# Nanobody mutations at the interface with a DUF3263 protein

The target is a DUF3263 domain-containing protein from Nocardioides.

Target sequence: MPPTHADSGLTDVELDMLEFERAWFKYAGAKETQVHDRFGISSVRYYQQLKALIDRPEAMAADPMLVRRLLRLRERQRLHRSTGSRSSARQDH

Starting nanobody, numbered sequentially along the chain: QVQLVESGGGSVQAGGSLRLSCAASGTIDDIYFMGWFRQAPGKEREGVAALRVSFGRKYYADSVKGRFTVSLDNAKNTVYLQMNSLKPEDTALYYCAAGERPSRFKFNVEGIDYWGQGTQVTVSA

Predicted complex (target, then binder):
């Protein structure tokens, strides 16, 4: 039997995602390239999973500062969409 | 680069206890996963216990669950393995191990970027 997760209710992949979001900027390469290399999925699928993850109480309990930051970034992107023009650096995916 | 230095190995009788230590130094801010592997003569190296540095989730091989405890002292950058109720089957060379980046192979050799030189644990009947 593989080791069980006893403490947070998050899977190992979900914990990997939180750790990646905390520190991805420390490594060479564009975030999308790093996502493909580390998780084996497209950036679109990754962000769909991340969006679902940061809404869960288990993620907030695991890393409240990170999750609050990611939620604020999502809200900023939503507000920029609703107020009109966008820079290319803020495209919603 | 990361250096891992183990200590605390030795000989004990079955039922005894030992505590292994592994001090990490160098560019340790990038270490995601720390833990312990072991290798008995004629066998492949196997995972024993490990933890995530950021979240503290711990992982144990079934053969040691309930007897061994892994822990981390962040102030000393040191990971410990408390080994209780030792059995002759626990006799092995114990290696400290560290992984530098998140990976899907967290409790096996493929996810390990740095190894210590090993410390011998011998448990007599």

All structures and changes in binding described here come from computation, not from measurement.

## 1. R52G/S103A

Binder Arg52, in CDR2, forms salt bridges with target Asp12, Asp16 and Glu19, hydrogen-bonds to the Asp12 backbone and rests against Leu15. Ser103, in CDR3, grazes target Asp16. Computed binding goes down sharply, and the starting design remains the baseline. The mutant has no reliable pose, probably because it lacks the arginine's charge pairing, although the two mutations are not separated.

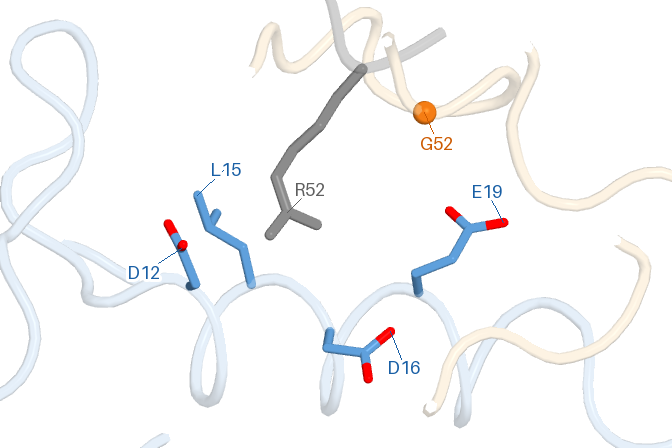
R52G (old side chain gray, new residue orange) with target Asp12, Leu15, Asp16 and Glu19 (blue). Dashes in these pictures mark polar contacts in a single prediction; the discussion ignores those that don't recur across predictions.

## 2. S103G

Binder Ser103, in marginal contact with target Asp16, loses its side chain. Predicted binding is stronger, and S103G enters the baseline. The pose shifts, leaving Gly103 lightly touching target Asp16, Arg38 and Phe39. Glycine's small size or backbone freedom may let CDR3 settle more favorably.

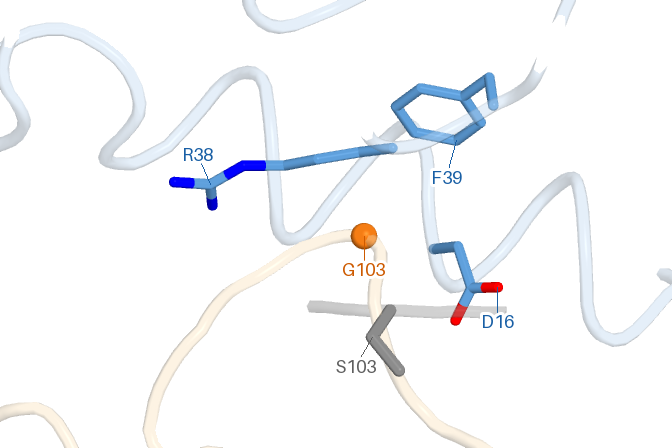
S103G near target Asp16, Arg38 and Phe39, with the old binder overlaid on the new pose.

## 3. Y32F/F55I

Binder Tyr32, in CDR1, lies against target Glu19, while Phe55, in CDR2, covers target Leu15, Leu18, Glu19 and Ala62. The pair causes a large predicted loss and is dropped. No dependable pose emerges. Branched isoleucine may fit this mostly nonpolar patch less well than a flat ring, though the missing tyrosine hydroxyl could also matter.

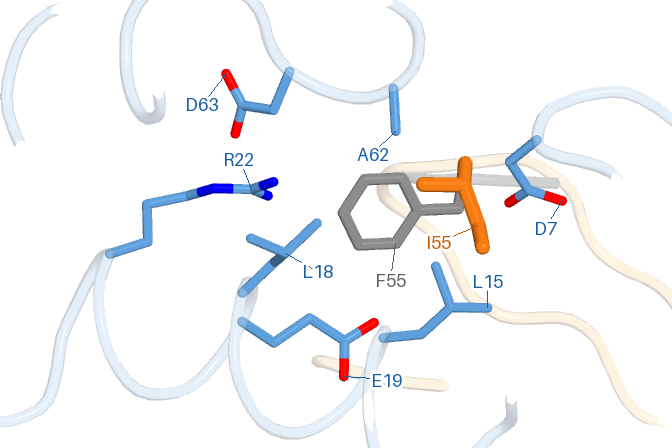
F55I overlaid on the earlier pose, near target Leu15, Leu18, Glu19 and Ala62.

## 4. F55L/F105H

Leucine replaces binder Phe55 on the target's Leu15 patch, and histidine replaces binder Phe105, which only brushes target Asp16. Predicted binding is much weaker, so the baseline stands. The mutant cannot be placed with confidence. Hydrophobicity alone may be insufficient at position 55, but F105H confounds that reading.

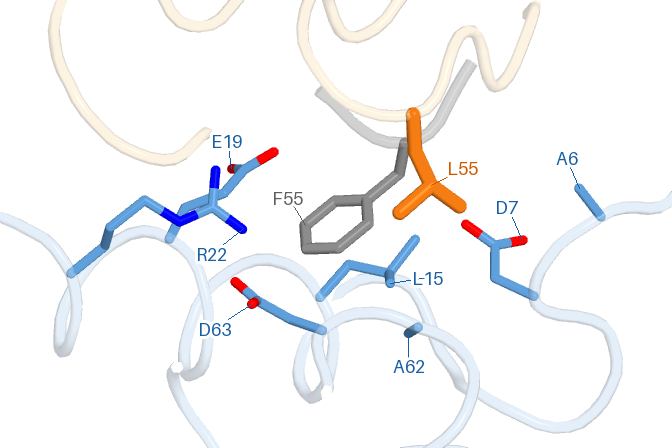
F55L overlaid on the earlier pose, near target Leu15, Glu19 and Ala62.

## 5. F55V

Binder Phe55, which contacts target Leu15, Leu18, Glu19 and Ala62, now changes alone. Computed binding falls steeply, and phenylalanine stays. In a shifted pose, Val55 meets target His5, Ala6 and Leu15. Binder Ser54 loses its hydrogen bond to target Arg22, and binder Arg57 loses its hold on target Leu15 and the Asp7 backbone. The ring therefore appears to position the surrounding loop as well as cover the patch.

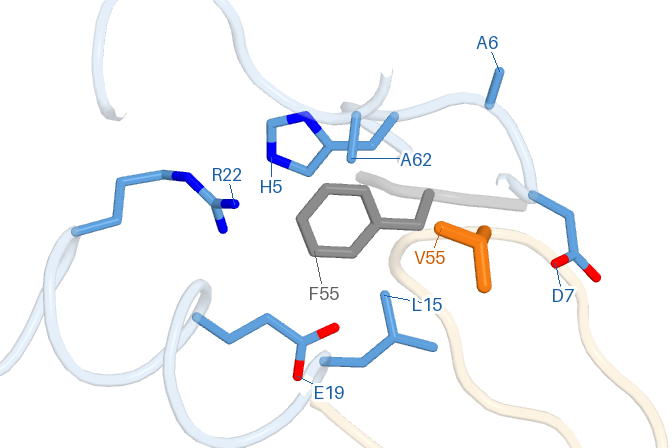
F55V with target His5, Ala6, Leu15, Glu19 and Ala62.

## 6. R52Q

Glutamine replaces binder Arg52, the partner of target Asp12, Asp16 and Glu19. The predicted loss is large, and the mutation is discarded. No convincing complex is modelled. Glutamine can donate hydrogen bonds but is shorter and neutral, suggesting that this acidic cluster needs arginine's charge, reach or both.

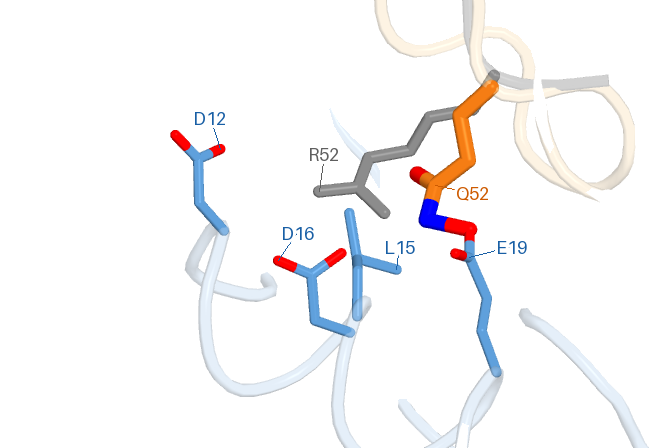
R52Q with target Asp12, Leu15, Asp16 and Glu19.

## 7. S54R/R101E

Binder Ser54 hydrogen-bonds to target Arg22, and binder Arg101 just reaches target Arg38. Computed binding is essentially unchanged, and neither mutation is adopted. Glu101 forms a salt bridge with target Arg38, while Arg54 lies against target Glu19 and the like-charged Arg22. Binder Arg57 loses its hydrogen bond to the target Asp7 backbone. These gains and costs may cancel.

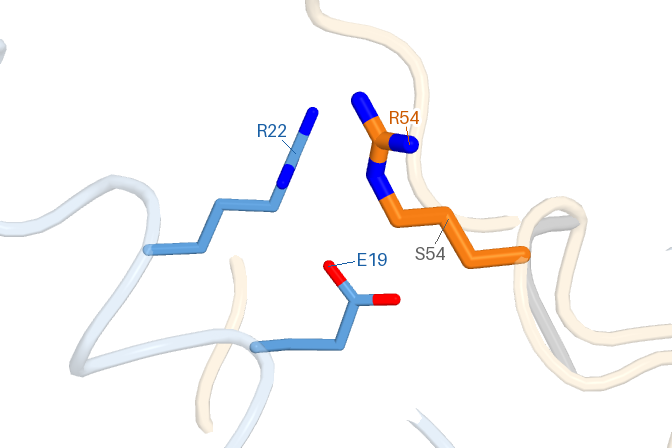
S54R with target Glu19 and Arg22.

## 8. Y59F/R101H

Binder Tyr59 leans on target Asp12 and hydrogen-bonds to it, whereas binder Arg101 skims target Arg38. Predicted binding is far weaker, and the baseline holds. The pose is too uncertain to assign contacts. Removing the hydroxyl that bonds to Asp12 is a plausible cost, but R101H may contribute.

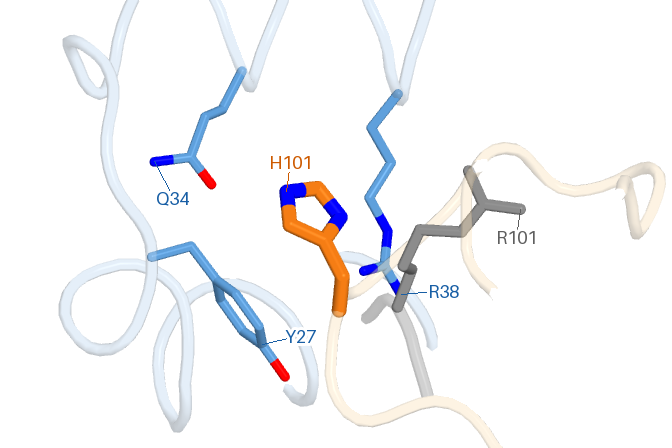
R101H with target Tyr27, Gln34 and Arg38.

## 9. S54G

This mutation removes the side chain of binder Ser54, a hydrogen-bond partner of target Arg22. Computed binding drops markedly, so glycine is not kept. With no trustworthy pose, the cause can only be inferred: the missing contact, a looser CDR2 beside Phe55, or both.

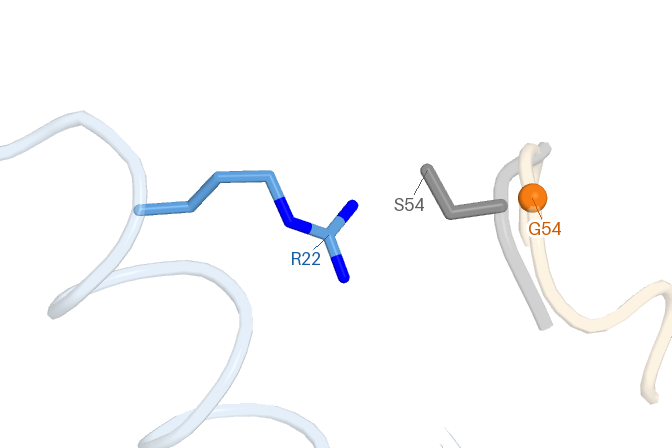
S54G overlaid on the earlier pose, beside target Arg22.

## 10. Y32N/S54R

Binder Tyr32 rests on target Glu19, and binder Ser54 bonds to target Arg22. Changing both gives a predicted gain, and they join S103G in the baseline. Asn32 keeps the Glu19 contact, and Arg54 lies against Arg22 despite their like charges. Binder Pro102 gains contact with target Ala23, and binder Glu100 exchanges a backbone hydrogen bond to target Tyr27 for a side-chain one. The bond from binder Arg57 to the target Asp7 backbone disappears.

A smaller residue at position 32 may let CDR3 adjust. S54R brings no net gain alongside R101E, but neither mutation is tested alone, so the credit belongs to the pair.

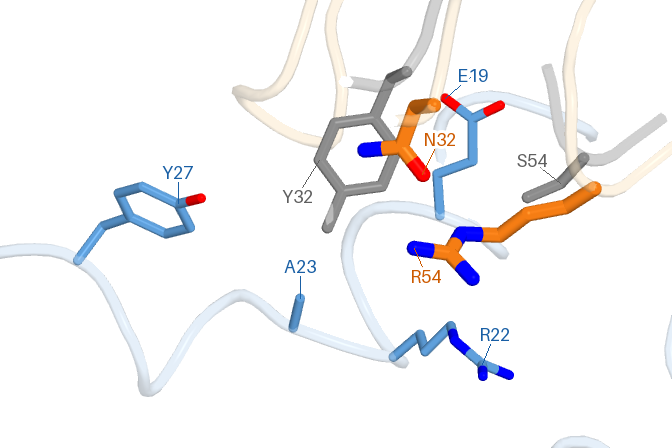
Y32N/S54R with target Glu19, Arg22, Ala23 and Tyr27.

## 11. R104K

Binder Arg104, which lies alongside target Arg38, becomes lysine. Predicted binding stays about level, and the baseline keeps arginine. Lys104 makes no persistent contact with the target, suggesting that the original contact contributes little.

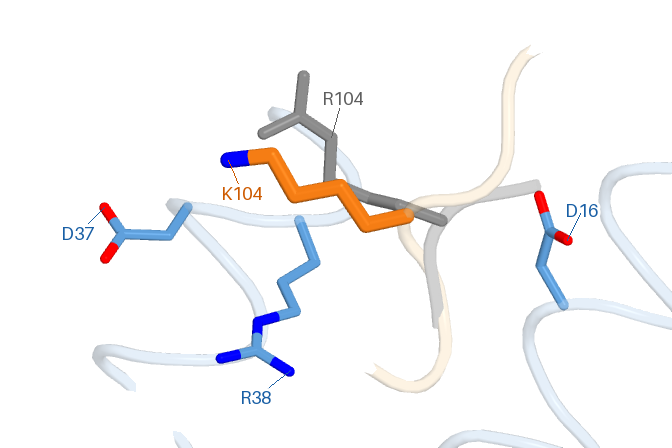
R104K with target Asp16, Asp37 and Arg38.

## 12. R57D/P102L

Binder Arg57 pairs with target Asp7 and Asp12, bonds to the Leu10 backbone and touches Leu15. Binder Pro102 nestles among target Glu19, Phe20, Ala23 and Tyr27, its backbone bonding to Arg38. A large predicted loss rules the mutant out, and no pose is well supported. Aspartate probably repels the acidic partners, and leucine may crowd the site or reshape CDR3. Either could suffice.

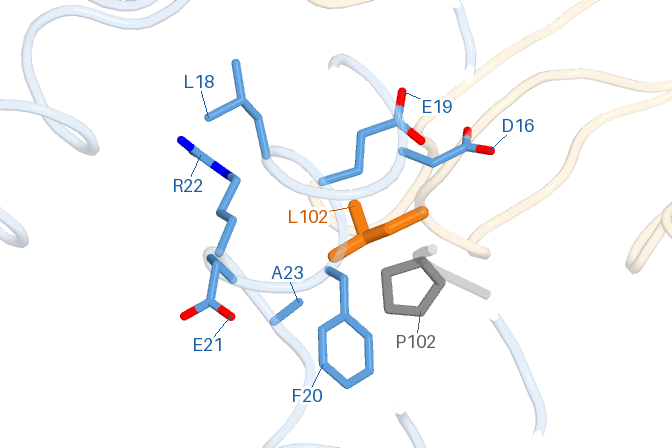
P102L overlaid on the earlier pose, near target Glu19, Phe20 and Ala23.

## 13. R54Q

Glutamine replaces binder Arg54, which sits against target Arg22. Computed binding goes down heavily, and arginine is retained. Although the mutation removes a like-charge pairing, no reliable pose results. Arginine's packing and serine's hydrogen bond may be alternative ways to engage Arg22, but the contacts do not explain why glutamine cannot substitute.

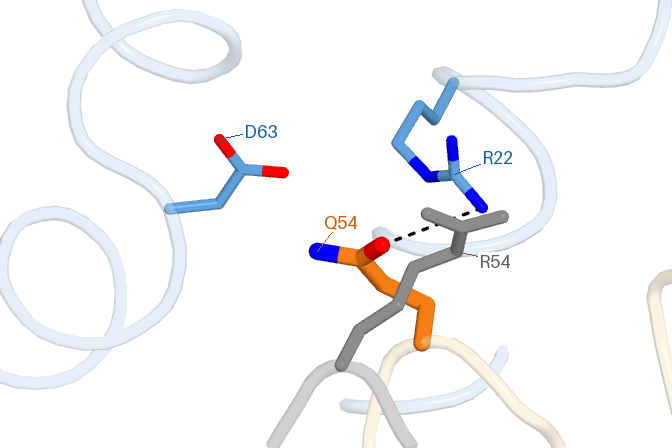
R54Q with target Arg22 and Asp63.

## 14. N32D/F55S

Binder Asn32 touches target Glu19, and binder Phe55 covers the patch around target Leu15 and Leu18. Predicted binding weakens greatly, and both mutations are discarded. The mutant's placement is uncertain. Aspartate could repel Glu19, while small, polar serine would leave the patch exposed, consistent with the other losses when Phe55 is replaced.

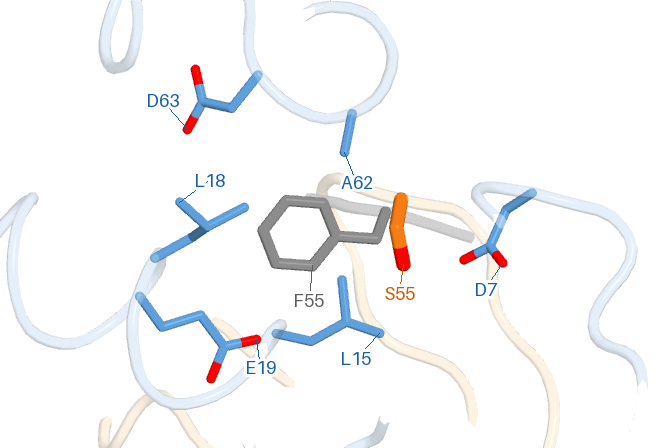
F55S overlaid on the earlier pose, near target Leu15, Leu18, Glu19 and Ala62.

## 15. Y59F

Binder Tyr59 gives up the hydroxyl that bonds to target Asp12. Predicted binding is weaker, so tyrosine stays. Phe59 still rests on Asp12, which points to the lost hydrogen bond as the cost, although binder Arg104 also comes close to the like charge of target Arg38. The larger loss with Y59F/R101H may reflect R101H or the different baseline.

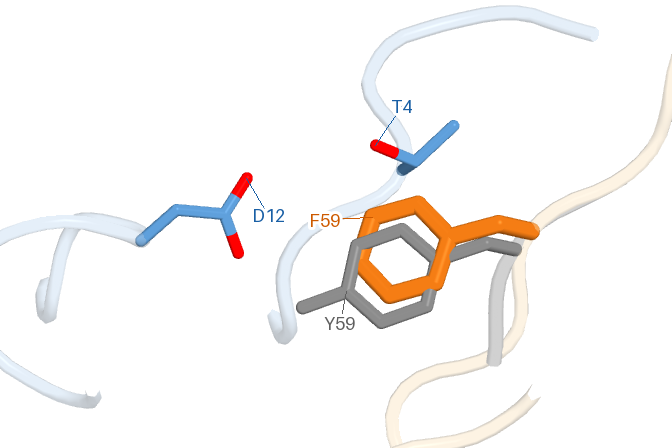
Y59F with target Thr4 and Asp12.

## 16. R52S

Serine replaces binder Arg52 opposite its salt-bridge partners, target Asp12, Asp16 and Glu19. Computed binding falls far below the baseline, which is kept. As with glycine and glutamine here, no credible pose is found, probably because a neutral residue cannot complement the clustered carboxylates.

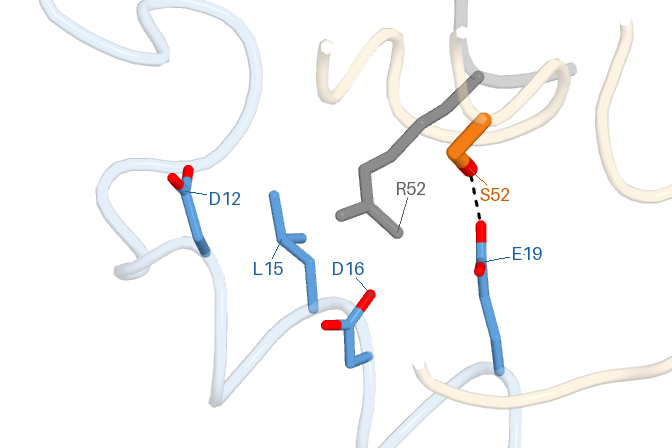
R52S with target Asp12, Leu15, Asp16 and Glu19.

## The resulting design and what the predictions favor

The best design carries Y32N/S54R/S103G. Its predicted binding is much stronger than that of the starting nanobody, and its interface is modelled with moderate confidence.

Final sequence: QVQLVESGGGSVQAGGSLRLSCAASGTIDDINFMGWFRQAPGKEREGVAALRVRFGRKYYADSVKGRFTVSLDNAKNTVYLQMNSLKPEDTALYYCAAGERPGRFKFNVEGIDYWGQGTQVTVSA

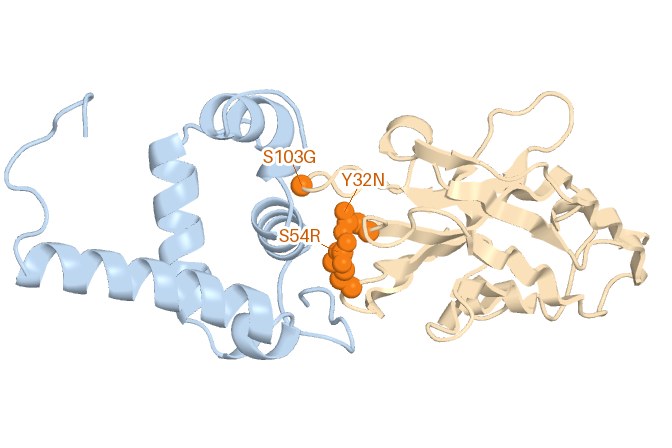
The final complex, with the target pale blue, the binder pale orange and side chains that differ from the start as orange spheres.

The predictions favor a binder whose CDR2 meets the target's acidic surface with long, positive side chains: Arg52 for target Asp12, Asp16 and Glu19, and probably Arg57 for target Asp7 and Asp12. They also favor the binder's Phe55 ring over target Leu15, Leu18 and Ala62, and its Tyr59 hydroxyl at target Asp12.

Around this core, the preferred binder has glycine at position 103 and Asn32 together with Arg54. Its Pro102 fits against target Phe20, Ala23 and Tyr27, though its importance is not isolated. Binder position 104 tolerates lysine, and position 101 accepts glutamate alongside S54R.

The changes to avoid in the binder are neutral residues at 52, smaller nonaromatic residues at 55, glycine or glutamine at 54, loss of the hydroxyl at 59 and, less certainly, acidic residues at 32 or 57.